Engineer: The target is AnvM, the anaerobic and virulence modulator of Pseudomonas aeruginosa: MMFERSPDDPLPLVYACSGCSNVAQLANDLALRLDRARLAEMSCIAGVGGDVPLLVRRARSGRPILALDGCPLHCVKGCLARHEVVPTLHLTLSEHGLKKRYGEDCEAQDAERLFVELERLLTPGGKRRCE

The starting design is a 94-residue minibinder: SNVLENVDLSGLSEEERAGVERARRDPLLRKLFNIAVDNIESALKNNPGFSEERAREIIRNHSRFYHRYFGLSEEQQVLLYFAILAGFKYLKSQ

Computed backbone of the complex, before any changes:
């Protein structure tokens, strides 16, 4: 039987794209939902990109990282890489059944589908992820 | 990229070779190897000076996460660590 948690293990960090496209905004919304569900702790990608010492130290802490980029420009990954930080999981939302667009939002069913997938990924419990 | 299939086994430690061989035949380890290596490859493109010492620390942390969140056995965790380290060395040599 696998343990659900260690008493000393902090939650994973989540970083989300900050752009204005539908997929970037969804990345931010998903990160906030994960934080509110206490499956991850959302931290500030702008602080990492701006080399803010406290936020860089948090990114370099060794905690697992979920990086949510809206599109293949991969701004989140780029900010992290400046500080030798490699995400443990990374999603590019435009590669997950969404199309990058400006001036509109992603559909609610797509947002819910992706949140359910992220919830499964960030739930400790030993179930295999073979999809 | 097909890093897992392209890693040259001849220069690897016994542990690294065992890890790569297991990941080639275990679908879950193959998936996790590809996830980790894709992210490491991106990091190397942005920071080619990425040291092996730093990489070992990162890969250790990643394998601990995959163990806890994807239900790896302790044996799978160790094998995955060494497989990803071999992948890093391959990418660094490119």
């Amino acid at each position: 039987m696998m343990f659900e948690r260690s008493p000393d293990d902090p939650l994973p960090l989540v970083y989300a794209c900050s752009g204005c496209s539908n997929v970037a905004q969804l990345a931010n919304d998903l990160a906030l939902r994960l934080d509110r569900a206490r499956l991850a702790e959302m931290s500030c990608i702008a602080g990492v990109g701006g080399d803010v010492p406290l936020l860089v130290r948090r990114a370099r802490s060794g905690r697992p990282i979920l990086a949510l980029d809206g599109c293949p420009l991969h701004c989140v990954k780029g900010c992290l890489a400046r500080h030798e930080v490699v995400p443990t999981l990374h999603l590019t939302l435009s590669e997950h059944g969404l199309k990058k667009r400006y001036g509109e939002d992603c559909e609610a069913q797509d947002a819910e589908r992706l949140f359910v997938e992220l919830e499964r990924l960030l739930t400790p419990g030993g179930k295999r992820r073979c999809e | 990229s097909n890093v897992l299939e392209n890693v040259d086994l001849s220069g690897l430690s016994e542990e690294e070779r065992a890890g790569v061989e297991r990941a080639r035949r275990d679908p879950l380890l193959r998936k996790l190897f590809n996830i980790a290596v894709d992210n490491i490859e991106s990091a190397l493109k942005n920071n080619p000076g990425f040291s092996e010492e730093r990489a070992r620390e990162i890969i250790r942390n990643h394998s601990r996460f995959y163990h806890r969140y994807f239900g790896l056995s302790e044996e799978q965790q160790v094998l995955l660590y060494f497989a990803i380290l071999a992948g890093f060395k391959y990418l660094k040599s490119q």

How does it sit?

Analyst: All structures and binding outcomes here come from computed predictions, not measurements. The binder engages mainly through helices 2 and 3. On helix 2, N39 and S42 hydrogen-bond to target K77. On helix 3, H62 and Y66 hydrogen-bond to the backbone of target V86 and T88, while F65, Y69 and F70 cover a largely nonpolar surface that includes target L89, L121 and L122.

Engineer: The first variant combines binder replacements N46I and Q76E. N46 in helix 2 rests on target A81, while Q76 in helix 4 has no lasting contact. What happens?

Analyst: It is predicted to bind more tightly and becomes the incumbent, the design that further variants build on and are compared with. I46 stays on target A81, and binder E76 and D26 both gain salt bridges to target R128. Charge pairing and nonpolar packing could each contribute.

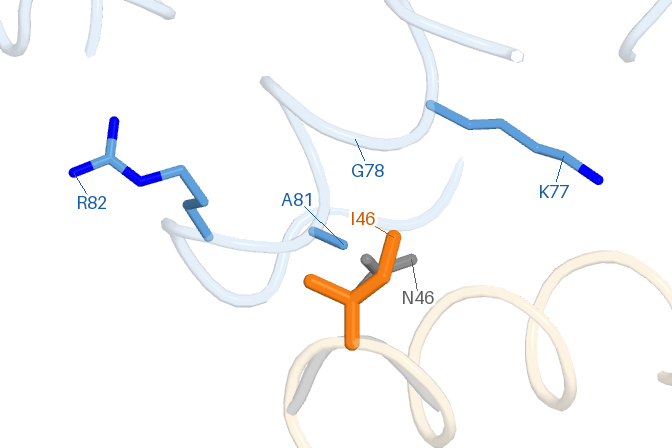
N46I beside target K77, G78, A81 and R82, with the old side chain gray, the new one orange and target residues blue. Here and below, any dashes link polar atoms that lie close in one sampled model; the description keeps to bonds found in a majority of the models.

Engineer: What about R64K in helix 3? The arginine hydrogen-bonds to the backbone of target E4.

Analyst: Predicted binding is about the same, so R64 stays. The lysine forms a salt bridge with target D9 instead, apparently trading one polar contact for another of similar value.

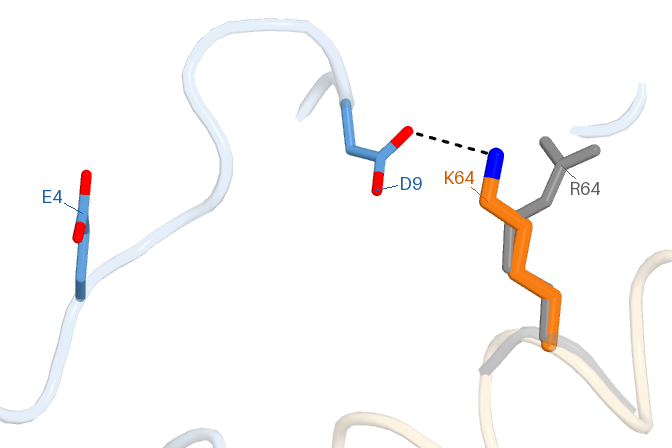
R64K with target E4 and D9.

Engineer: N61, also in helix 3, lies against target G62. What does N61E do?

Analyst: The modelled interaction hardly changes, and the incumbent stands. Glutamate lies against the same glycine and finds no partner for its charge.

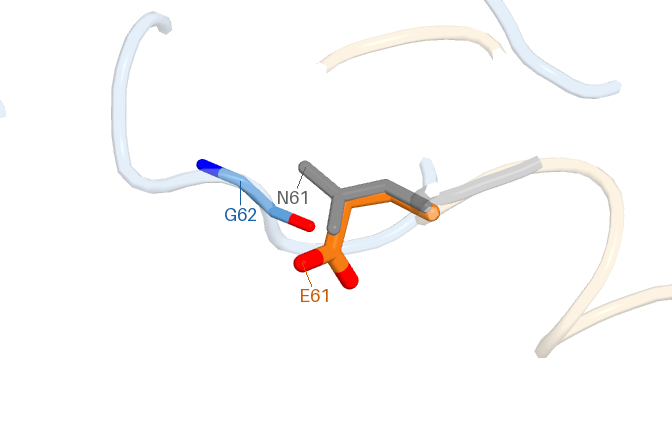
N61E with target G62.

Engineer: And I40F in helix 2, where isoleucine only grazes target V86?

Analyst: That is expected to help slightly, and F40 is carried forward. The larger ring packs against target V86, probably filling nonpolar space that isoleucine cannot reach. Binder H62 also gains a hydrogen bond to the backbone of target P87.

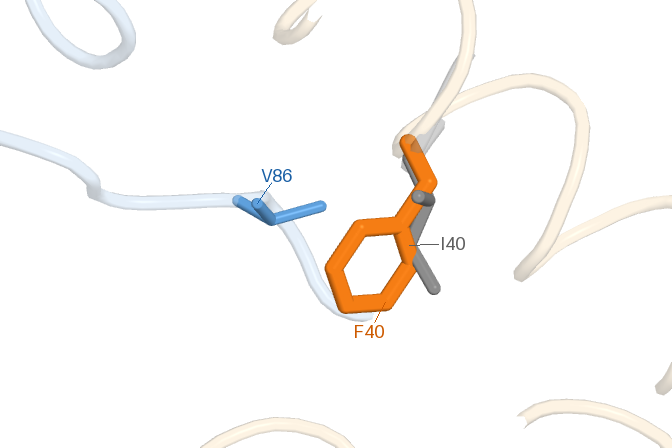
I40F with target V86.

Engineer: Next come N47F and R68N. Loop residue N47 hydrogen-bonds to the backbone of target A81. R68 in helix 3 pairs with target D9, sits near target R5, touches target P124 and shares a backbone hydrogen bond with target G125.

Analyst: The modelled interaction gets weaker, so neither is kept. F47 gives up its hydrogen bond and rests on target E84. N68 touches target R5 and keeps the backbone bond, but loses target D9 and P124. Losses at either position could be responsible.

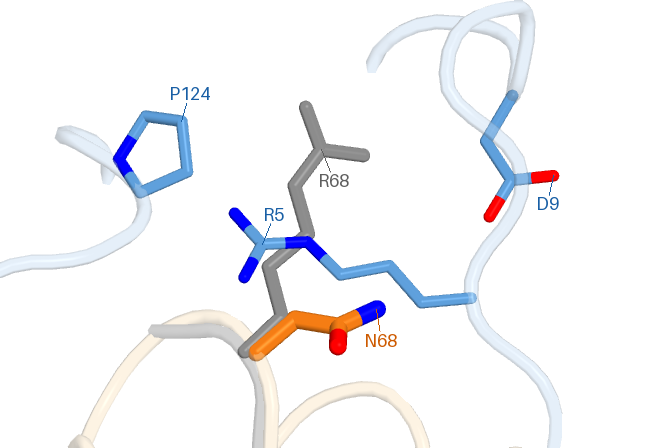
R68N with target R5, D9 and P124.

Engineer: How about G71Q with Q77F? G71, in a loop, brushes target G125, K127 and R128, and Q77 in helix 4 leans on target F3.

Analyst: This variant is predicted to bind more weakly and is set aside. Q71 hydrogen-bonds to target G125 and R128, and F77 stays on target F3. However, binder L28 loses target R128 and C130, and binder D26 switches from target R128 to R129. A side chain in place of glycine may displace the target's C-terminal tail, though F77 could share the blame.

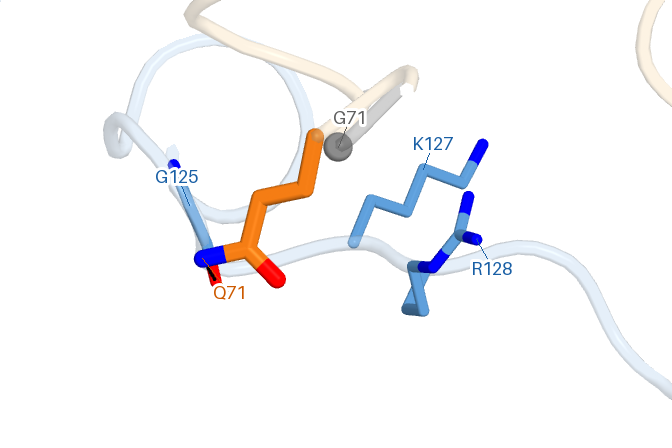
G71Q with target G125, K127 and R128.

Engineer: Back at N61, against target G62, what does N61T give?

Analyst: No appreciable change in predicted binding, so N61 remains. Threonine hydrogen-bonds to the backbone of target G62 and touches target P64. Lost packing elsewhere, including binder S42 on target K77, may offset that.

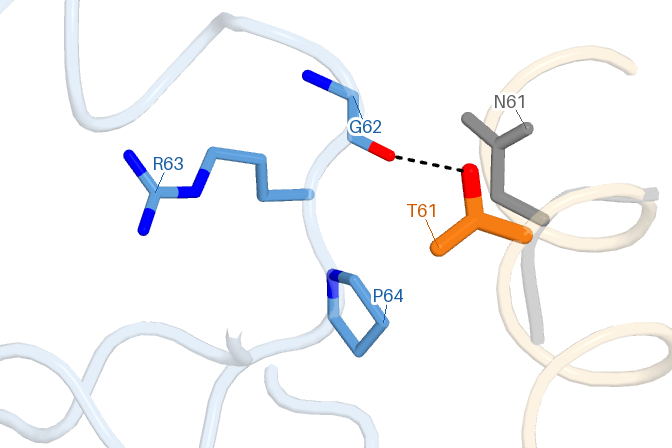
N61T with target G62, R63 and P64.

Engineer: Take F70Y with Q77M. F70 in helix 3 contacts target L89, L121 and R129, sharing a backbone hydrogen bond with that arginine. Q77 touches target F3.

Analyst: The prediction is level with the incumbent, which stays. Y70 holds target R129 but leaves both leucines, and M77 remains on target F3. A new salt bridge from binder K31 to target E131 may compensate for the lost packing.

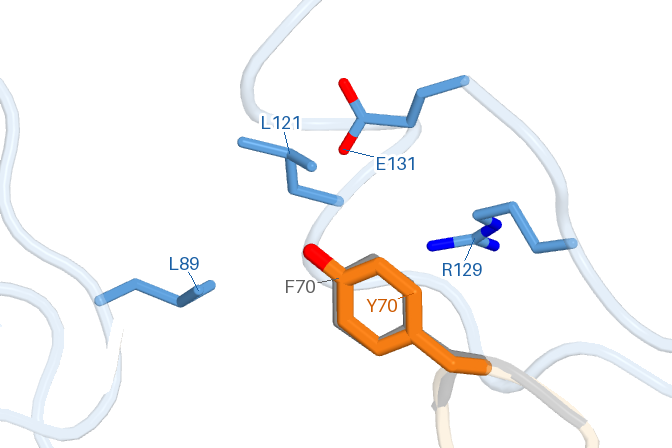
F70Y with target L89, L121, R129 and E131.

Engineer: What of N47A with R68K? Again, N47 bonds to the backbone of target A81, and R68 sits among target R5, D9, P124 and G125.

Analyst: The modelled interaction gets slightly stronger, and both enter the incumbent. A47 makes little contact, but neighboring I46 now reaches target R82. K68 keeps target P124 and G125, losing both the salt bridge to target D9 and the proximity to target R5. Less repulsion or better packing may explain the gain. Since this variant also loses the bonds to target A81 and D9, those losses alone seem insufficient to explain N47F with R68N.

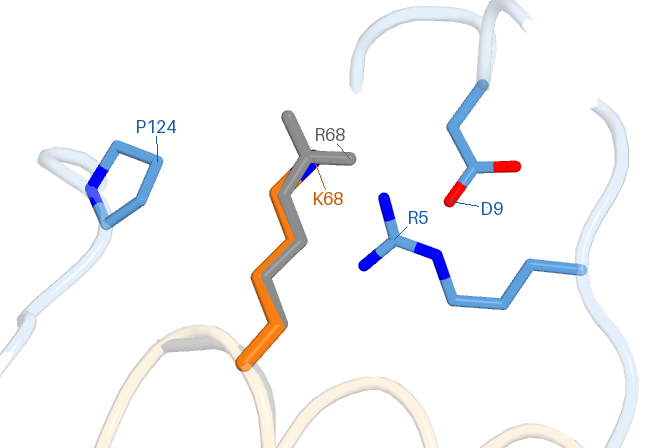
R68K with target R5, D9 and P124.

Engineer: K31 in helix 2 hydrogen-bonds to the backbone of target C130. How does K31L fare?

Analyst: It is expected to make little difference and is not adopted. Leucine has no persistent target contact, which suggests that this hydrogen bond is worth little or is offset by small gains elsewhere.

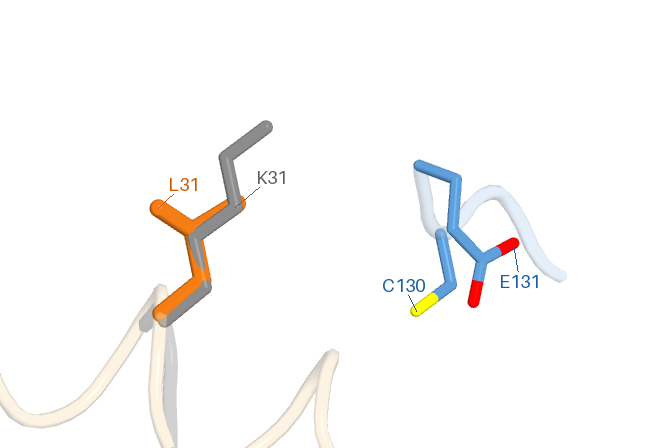
K31L with target C130 and E131.

Engineer: Now L28K with H62I. L28 in helix 2 lies along target R128, R129 and C130. H62 contacts target V86 and T88 and hydrogen-bonds to the valine's backbone.

Analyst: The pair is predicted to bind far more weakly, and the incumbent holds. K28 retains only target C130, and I62 only target T88. Binder D26 also loses its salt bridge to target R128. An isoleucine side chain cannot make histidine's hydrogen bond, and lysine brings positive charge toward two target arginines. Both are plausible causes, but this variant cannot separate them.

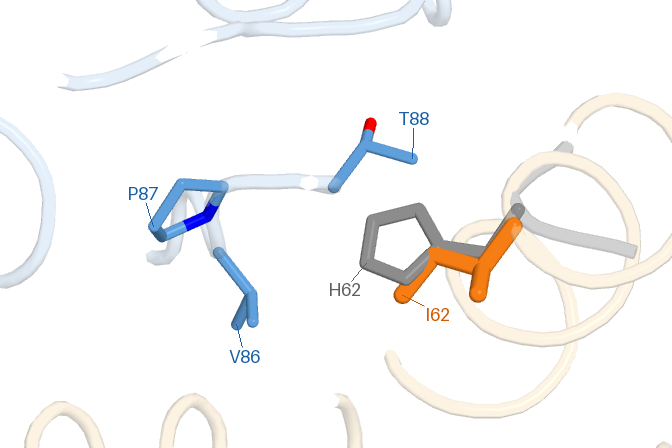
H62I with target V86, P87 and T88.

Engineer: And I46K with F50M? I46 covers target G78, A81 and R82, while loop residue F50 covers target E84 and V86.

Analyst: Modelled binding stays about level, and neither is kept. K46 touches only target A81, and M50 only target E84. New contacts with the tail, such as binder F70 on target R129, may balance the thinner packing.

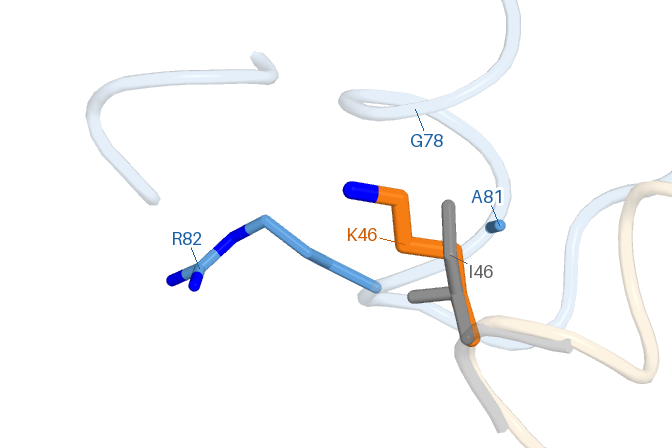
I46K with target G78, A81 and R82.

Engineer: Suppose F50M comes with I46F instead, starting from those same contacts.

Analyst: The predicted strength is again similar, leaving the incumbent in place. F46 reaches target G78 and A81, and M50 rests on target E84. This edge of the interface seems to tolerate quite different side chains.

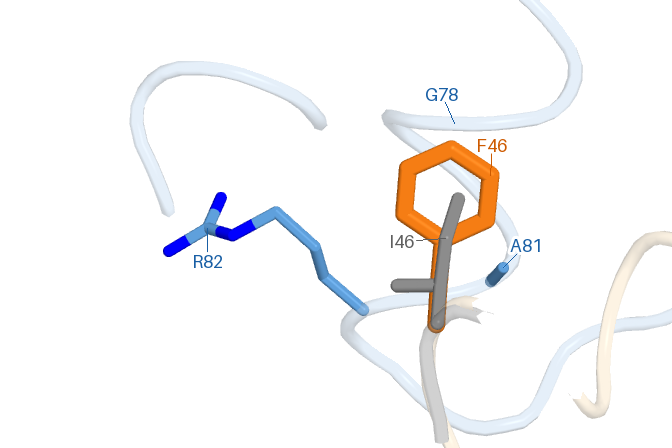
I46F with target G78, A81 and R82.

Engineer: G49, in the loop after helix 2, skims target E84. What does G49Y do?

Analyst: It is neutral in the predictions, so glycine stays. Tyrosine finds no stable contact with the target, which probably explains why its bulk adds nothing.

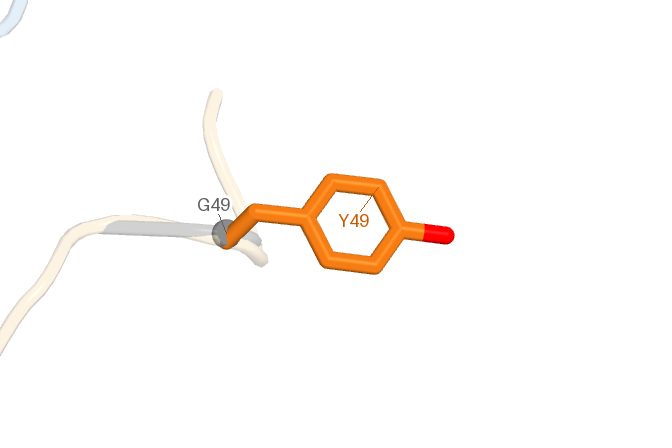
G49Y, with no target residue near enough to be drawn.

Engineer: Consider L28I and D38E in helix 2. L28 contacts target R128, R129 and C130, and D38 only just reaches target K77.

Analyst: Expected binding is essentially unchanged, and neither carries forward. I28 lies along target R128, C130 and E131, while E38 still hardly meets target K77. Both preserve the original chemistry, which likely accounts for the tolerance.

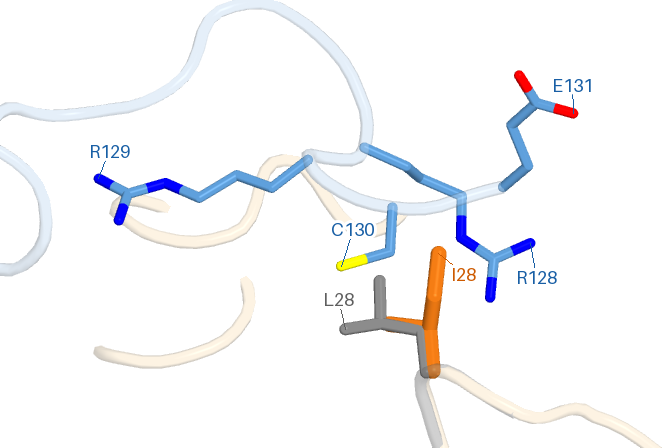
L28I with target R128, R129, C130 and E131.

Engineer: What about K68Y? The lysine touches target P124 and shares a backbone hydrogen bond with target G125.

Analyst: That replacement is expected to hurt, so K68 stays. Tyrosine contacts target R5 and P124 but loses the backbone bond, and binder Q77, V78 and Y81 all lose target F3. The ring may disturb how both ends of the target settle against the binder.

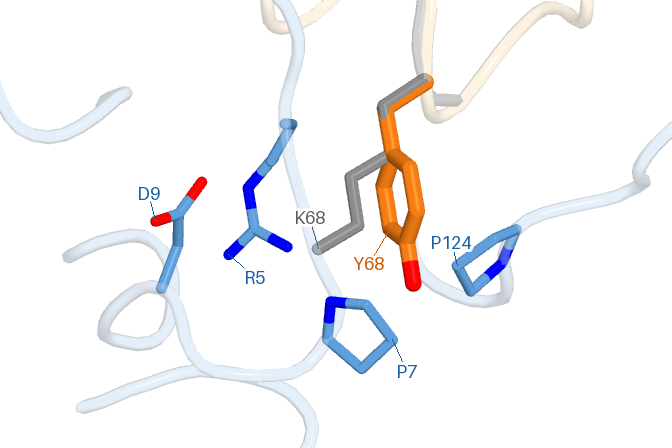
K68Y with target R5, P7, D9 and P124.

Engineer: And L29E with K68E? L29 in helix 2 grazes target R128, and K68 engages target P124 and G125.

Analyst: The modelled interaction is about as strong as before, and neither is adopted. E29 forms a salt bridge with target R128. E68 forms one with target R5 and keeps the backbone bond, but leaves target P124. The cost of removing water from these charges may cancel their benefit.

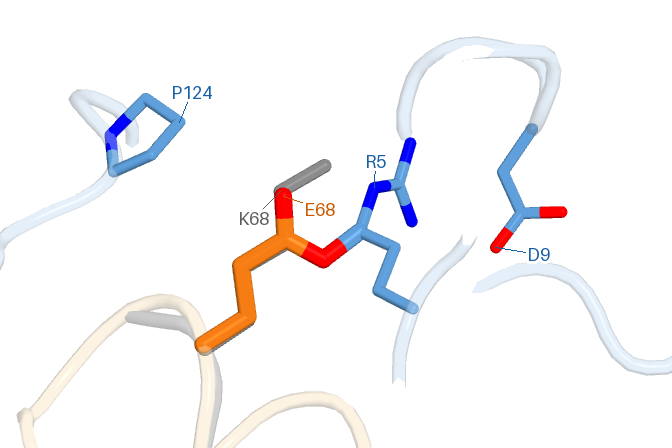
K68E with target R5, D9 and P124.

Engineer: Which design ranks best overall?

Analyst: The incumbent carrying I40F, N46I, N47A, R68K and Q76E. It is predicted to bind far more tightly than the start, with a confidently modelled interface: SNVLENVDLSGLSEEERAGVERARRDPLLRKLFNIAVDNFESALKIAPGFSEERAREIIRNHSRFYHKYFGLSEEEQVLLYFAILAGFKYLKSQ

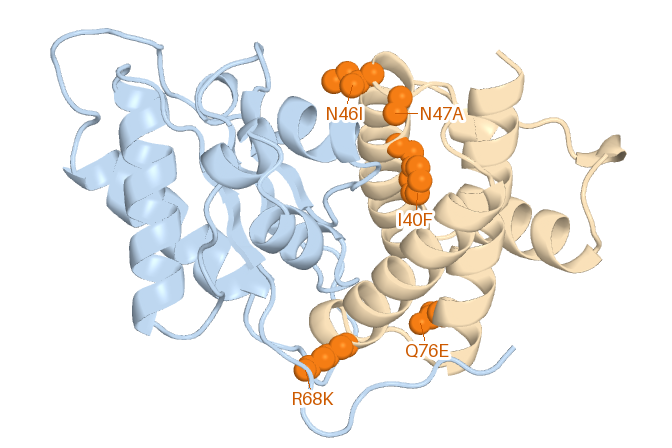
The final complex, with the target pale blue, the binder pale orange and side chains that differ from the start as orange spheres.

Engineer: What does this target want from a binder?

Analyst: The predictions favor a nonpolar core supported by hydrogen bonds. Binder F40, F50 and I58 surround target V86, with phenylalanine slightly preferred to isoleucine at 40. Binder F65, Y69 and F70 cover the target's leucine patch, while N39, H62 and Y66 bond to the target backbone from V86 to T88. Several of these are never varied, so their importance is inferred from the structure.

Around the target's arginine-bearing tail, the favored binder has acidic D26 and E76, an aliphatic residue at 28, glycine at 71, and a residue such as lysine at 68 that preserves the backbone bond to target G125. Binder positions 31, 46, 49, 50, 61 and 64 tolerate some change, and extra salt bridges do not reliably help.

The predictions argue against tyrosine at 68, N47F with R68N, G71Q with Q77F and, most strongly, lysine at 28 combined with isoleucine at 62.